User: The target is an ASCH domain-containing protein from Veillonella: MRALALWPIYATAVAVGDKKIEYRTWKTPYRGDILICATAKNQGKDLPRSMAICIVELYDIKPNKREAGLYDWHLRNVRLIEPFETKCKLNLYNLDCEPKIVDIHDADDIADYWESLGIIDLSDYREE

The starting nanobody is: DVQLVESGGGLVHPGGSLRLSCAASGRPISKYDMGWFRQAPGKDREFVAAISSKDGSTYYADSVQGRFTISRDNDKNSVYLQMNSLKPEDTAVYYCAAKRNYRKSLDPDAFKYWGRGTQVTVSS

Expert: All structures and binding changes here are computed predictions, not laboratory measurements.

User: Numbering each chain sequentially, what does S105G in the binder's CDR3 do?

Expert: It is predicted to weaken binding, so the starting design remains the incumbent. Neither design is placed reliably on the target, so contacts cannot explain the loss.

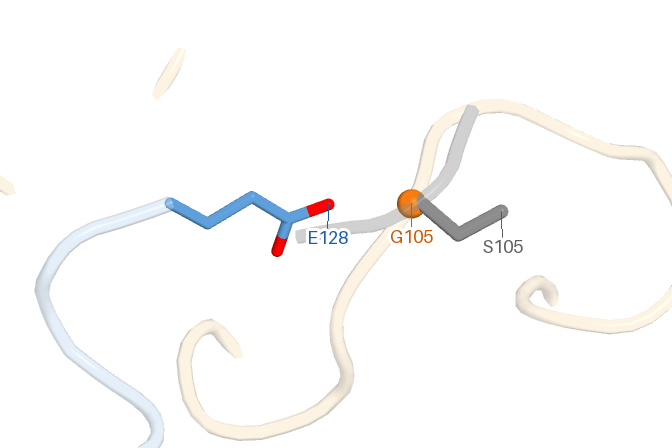
S105G near target Glu128, with the old binder overlaid on the new pose (old side chain gray, new orange, target residues blue). These views use one predicted model apiece and draw its polar contacts as dashes; the text goes by what most predictions agree on, which may be fewer bonds.

User: What about S53G in CDR2 with R100Y in CDR3?

Expert: The pair is a predicted gain and becomes the incumbent. A credible pose emerges, with binder Tyr100 against target Tyr125, while binder Gly53 makes no consistent contact. Pairing aromatic rings plausibly helps, but neither mutation is tested alone.

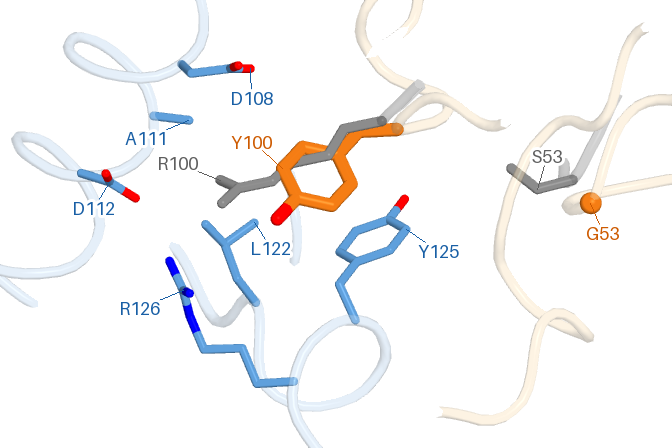
S53G and R100Y, with target residues including Asp108, Leu122 and Tyr125.

User: How do Y102W and R103L in CDR3 fare?

Expert: They bring a large predicted loss. In the incumbent, binder Tyr102 rests against target Thr12 and Ala111, and binder Arg103 meets target Ala107 and forms a salt bridge with Asp18. Leucine cannot keep that charge pair and tryptophan may be too bulky, but the variant has no dependable pose to inspect.

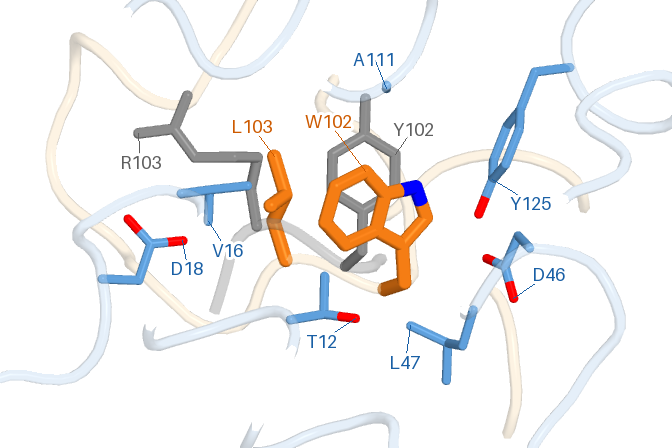
Y102W and R103L overlaid on the earlier pose, near target Thr12, Asp18 and Ala111.

User: And K104L, in the same loop?

Expert: It is computed to be favorable and is kept. Binder Lys104 touched target Ile9, whereas leucine also reaches Tyr10 and Ala13 on that helix, preserving the backbone hydrogen bond to target Asp18. This largely nonpolar patch probably prefers an uncharged side chain. Elsewhere, binder Lys54 gains a salt bridge with target Asp46, and binder Tyr102 a hydrogen bond to target Asp108.

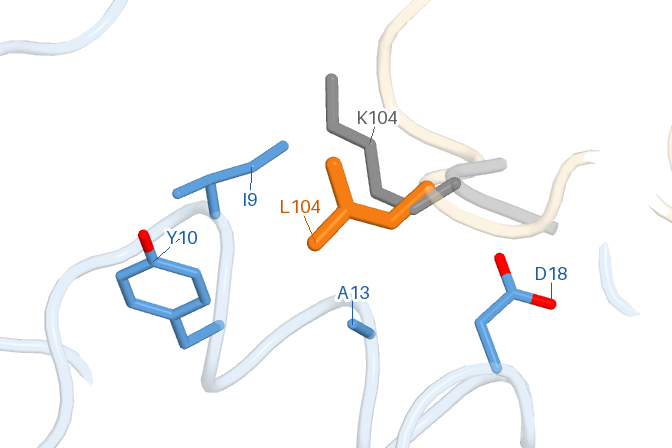
K104L with target Ile9, Tyr10, Ala13 and Asp18.

User: What does R27K do in CDR1?

Expert: Predicted binding is essentially unchanged, and the incumbent keeps Arg27. Either long, basic side chain lies against target Arg126, although binder Leu104 loses touch with target Ile9 in the variant.

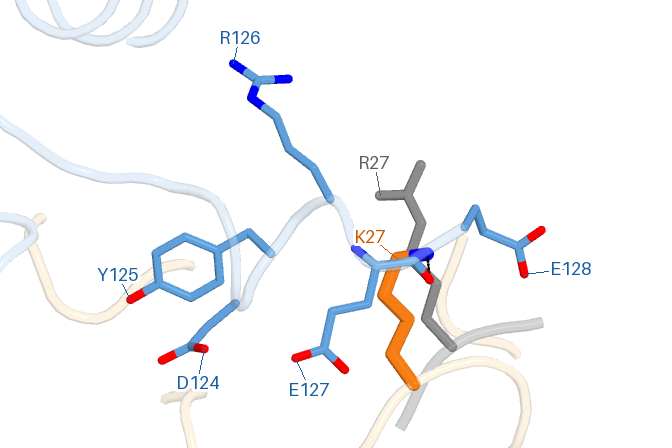
R27K beside the target stretch from Asp124 to Glu128.

User: What happens with R103N?

Expert: It is predicted to weaken binding sharply, and no trustworthy pose remains. Asparagine is short and neutral, so it presumably forfeits arginine's salt bridge with target Asp18 and its reach to Ala107.

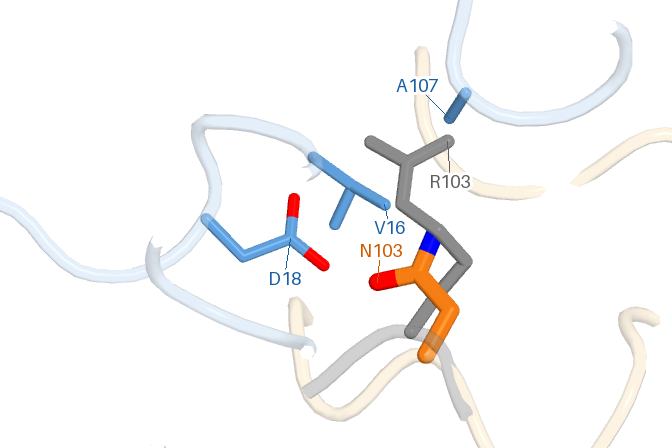
R103N overlaid on the earlier pose, with target Val16, Asp18 and Ala107.

User: And Y102P together with R103D?

Expert: The predicted loss is large, and the binder's placement becomes uncertain. Proline removes the ring that met target Thr12 and Ala111 and the hydroxyl suited to Asp108, while aspartate would put a negative charge near target Asp18. Either change could be responsible.

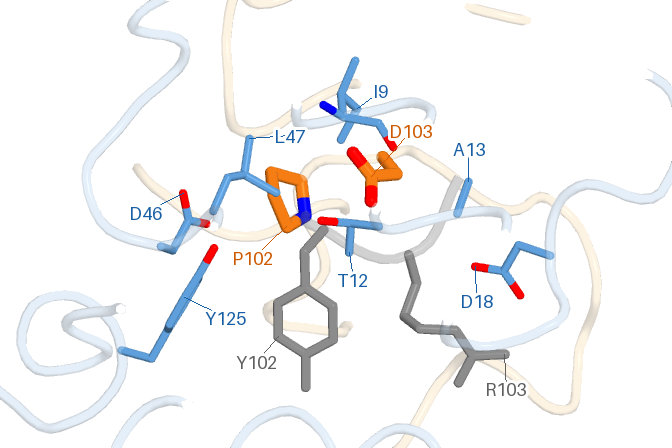
Y102P and R103D overlaid on the earlier pose, near target Thr12, Asp18 and Asp46.

User: How about N101G with Y102M?

Expert: Together they are predicted to strengthen binding, and both are carried forward. Binder Gly101 keeps the backbone hydrogen bond to target Tyr125 but loses asparagine's additional one. Binder Met102 gives up the bond to target Asp108, retains Thr12 and Ala111, and adds contact with Trp114 and a backbone hydrogen bond to Asp46. Packing of binder Arg103 against target Asp18, and of binder Leu104 against target Ile9, disappears. These mixed changes don't show which mutation helps.

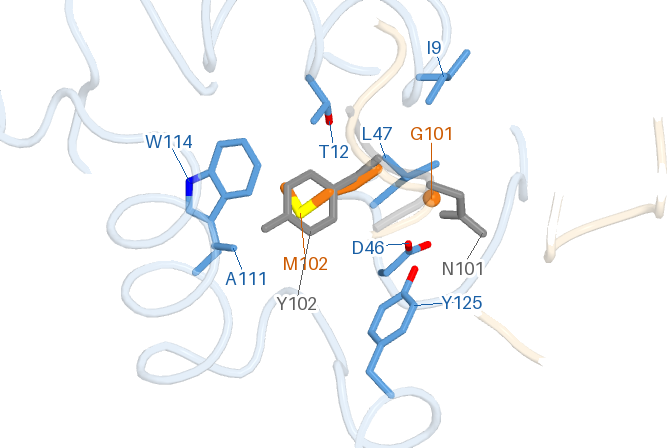
N101G and Y102M, with target Thr12, Asp46, Ala111, Trp114 and Tyr125.

User: What do R27F and Y32L do in CDR1?

Expert: They are computed to be highly unfavorable, leaving no reliable pose. In the incumbent, binder Arg27 contacts target Arg126, while binder Tyr32 lies against target Tyr125 and hydrogen-bonds to its backbone. Leucine's side chain cannot make that bond, though R27F may share the blame.

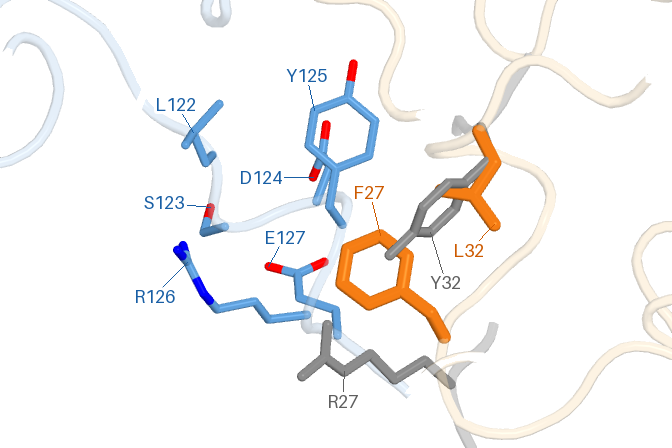
R27F and Y32L overlaid on the earlier pose, along target Leu122 to Glu127.

User: And Y32L paired with Y100S?

Expert: This variant is a steep predicted loss, with no convincing placement. Both binder tyrosines pressed against target Tyr125, so removing their rings probably strips away much of its support. Their separate contributions remain unknown.

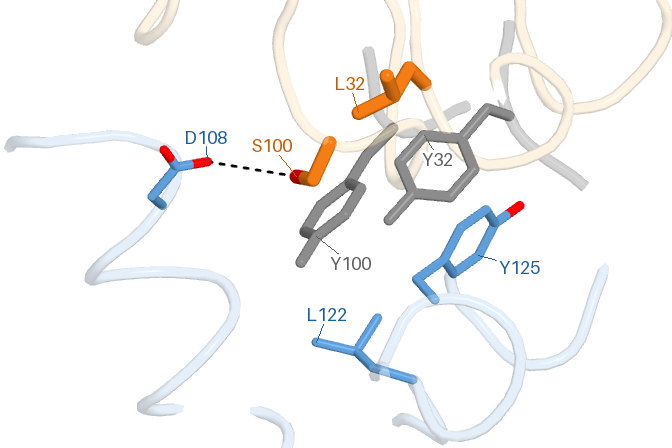
Y32L and Y100S with target Asp108, Leu122 and Tyr125.

User: What does the reversal M102Y do?

Expert: It gives a predicted gain and joins the incumbent. Binder Tyr102 regains the hydrogen bond to target Asp108 and sits against Ala111 and Leu122. Methionine's contacts with target Thr12, Trp114 and Asp46 go, as does the one between binder Lys31 and target Tyr125. Since tyrosine outperforms methionine beside Gly101, the earlier paired gain probably came from N101G, perhaps through greater backbone freedom.

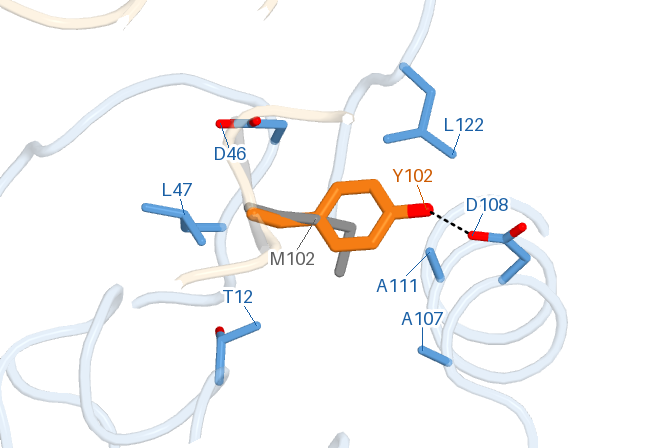
M102Y with target Thr12, Asp46, Asp108, Ala111 and Leu122.

User: How does Y102H compare?

Expert: It is predicted to weaken binding greatly. Binder His102 keeps target Ala111 and makes a backbone hydrogen bond to Asp46, but loses Asp108 and Leu122. Methionine lacked those two contacts as well, so histidine may also suffer from offering less nonpolar packing.

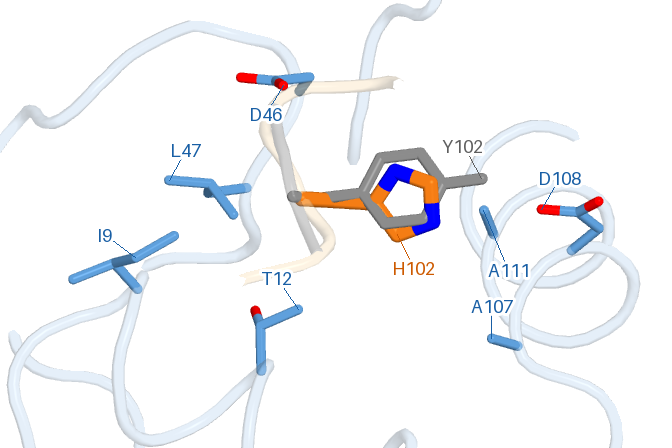
Y102H with target Asp46, Asp108 and Ala111.

User: What about G26D in CDR1 with R103K?

Expert: The combination is computed to be strongly unfavorable. Binder Gly26 only grazed target Glu128, and aspartate finds no lasting partner. Binder Lys103 merely brushes target Asp18 and Ala107, without the salt bridge. Binder Ser105 also loses its hold on target Asp18, and binder Lys112 its salt bridge with target Asp108. Positive charge alone may be insufficient at 103, although G26D clouds that inference.

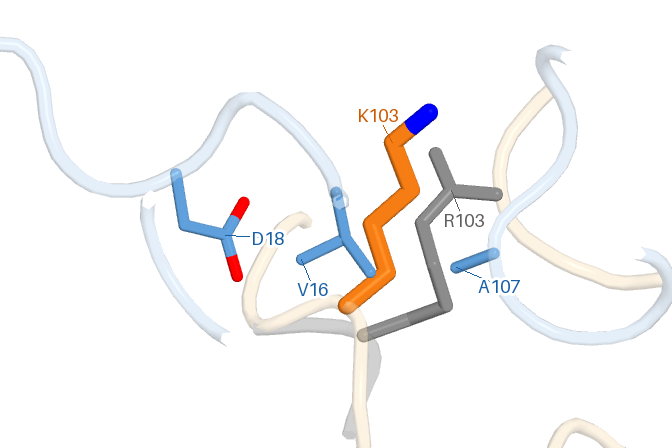
R103K with target Val16, Asp18 and Ala107, the old binder overlaid on the new pose.

User: And P28Y in CDR1?

Expert: It is predicted to strengthen binding and is adopted. Binder Pro28 had no stable contact, whereas Tyr28 lies along target Glu127 and Glu128 and forms a backbone-to-backbone hydrogen bond with Glu127. Replacing proline frees a backbone NH and relaxes the loop's geometry, which may help alongside the ring's broad surface.

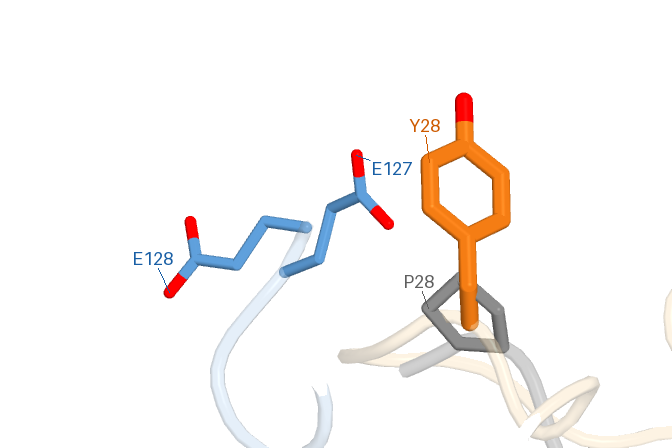
P28Y with target Glu127 and Glu128.

User: What does R103W do?

Expert: A large predicted loss follows, and the pose becomes unreliable. Tryptophan offers bulk but no positive charge, so it probably cannot replace arginine between target Asp18 and Ala107.

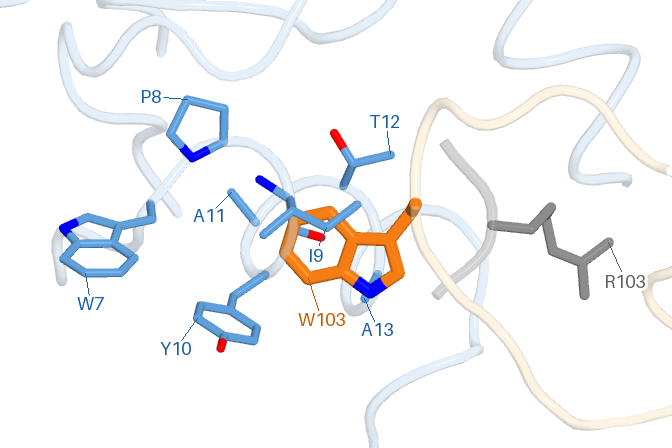
R103W overlaid on the earlier pose, with target Trp7 through Ala13.

User: How does the reversal L104K fare?

Expert: It is computed to be unfavorable, so leucine stays. Binder Lys104 retains target Tyr10 and the backbone hydrogen bond to Asp18 but loses Ala13, again suggesting that this helix prefers a hydrophobic partner.

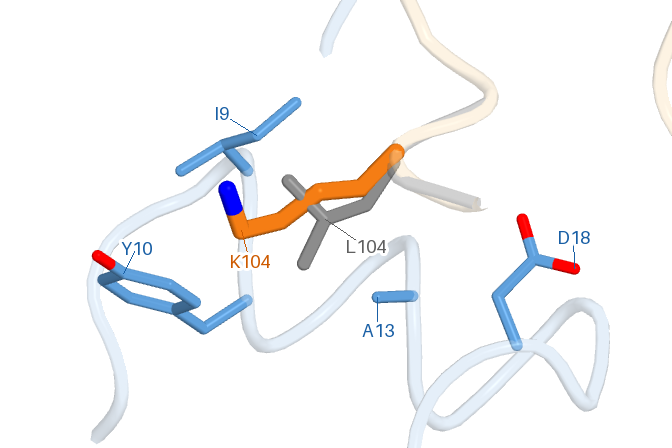
L104K with target Ile9, Tyr10, Ala13 and Asp18.

User: And Y102H, with binder Tyr28 now present?

Expert: It is a severe predicted loss, this time without a credible pose. The incumbent's Tyr102 hydrogen-bonds to target Asp108, touches Ala111 and Leu122, and makes a backbone hydrogen bond to Asp46. The smaller, more polar histidine seems to fill that site poorly.

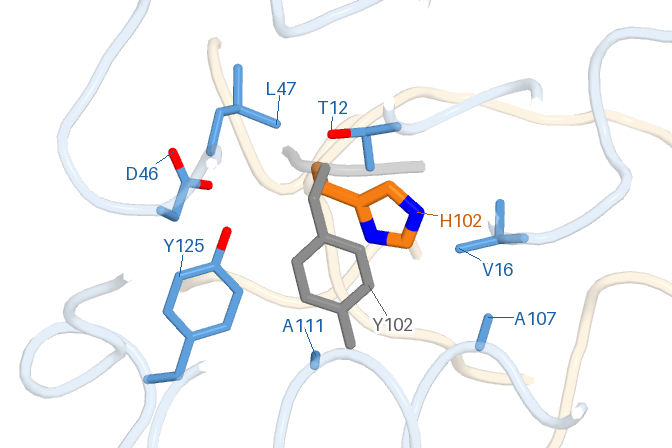
Y102H with target Thr12, Asp46, Ala107 and Ala111.

User: Which design comes out best, and what does this target want?

Expert: The best carries P28Y, S53G, R100Y, N101G and K104L, with a confidently modelled interface and a large predicted gain over the start: DVQLVESGGGLVHPGGSLRLSCAASGRYISKYDMGWFRQAPGKDREFVAAISGKDGSTYYADSVQGRFTISRDNDKNSVYLQMNSLKPEDTAVYYCAAKYGYRLSLDPDAFKYWGRGTQVTVSS

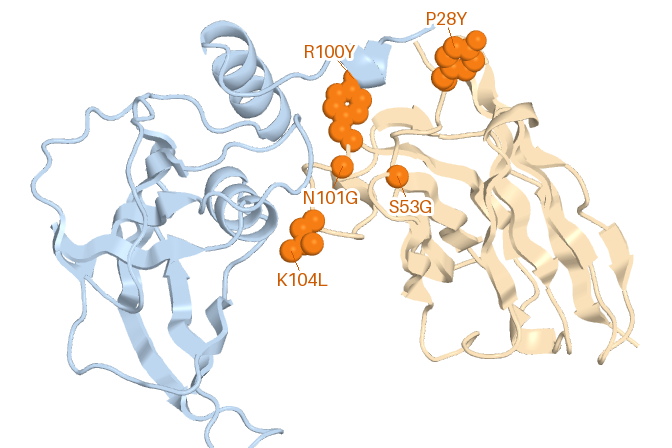
The final complex, with the target pale blue, the binder pale orange and side chains that differ from the start as orange spheres.

The predictions favor a CDR3 with tyrosine at 102, to reach target Asp108, Ala111 and Leu122; arginine at 103, to pair with target Asp18; and hydrophobic leucine at 104, against target Tyr10 and Ala13. Binder Ser105 also meets target Asp18, while binder Lys54 and Lys112 form salt bridges with target Asp46 and Asp108, respectively.

They also favor aromatic rings along the target's C-terminal stretch. Binder Tyr32 and Tyr100 gather around target Tyr125, joined by binder Lys31 and the backbone of Gly101, and binder Tyr28 extends the interface to target Glu127 and Glu128. Binder position 27 accepts arginine or lysine.

On the binder, the predictions argue against replacing Arg103, placing histidine at 102, returning lysine to 104 or proline to 28, and removing the rings at 32 and 100 together.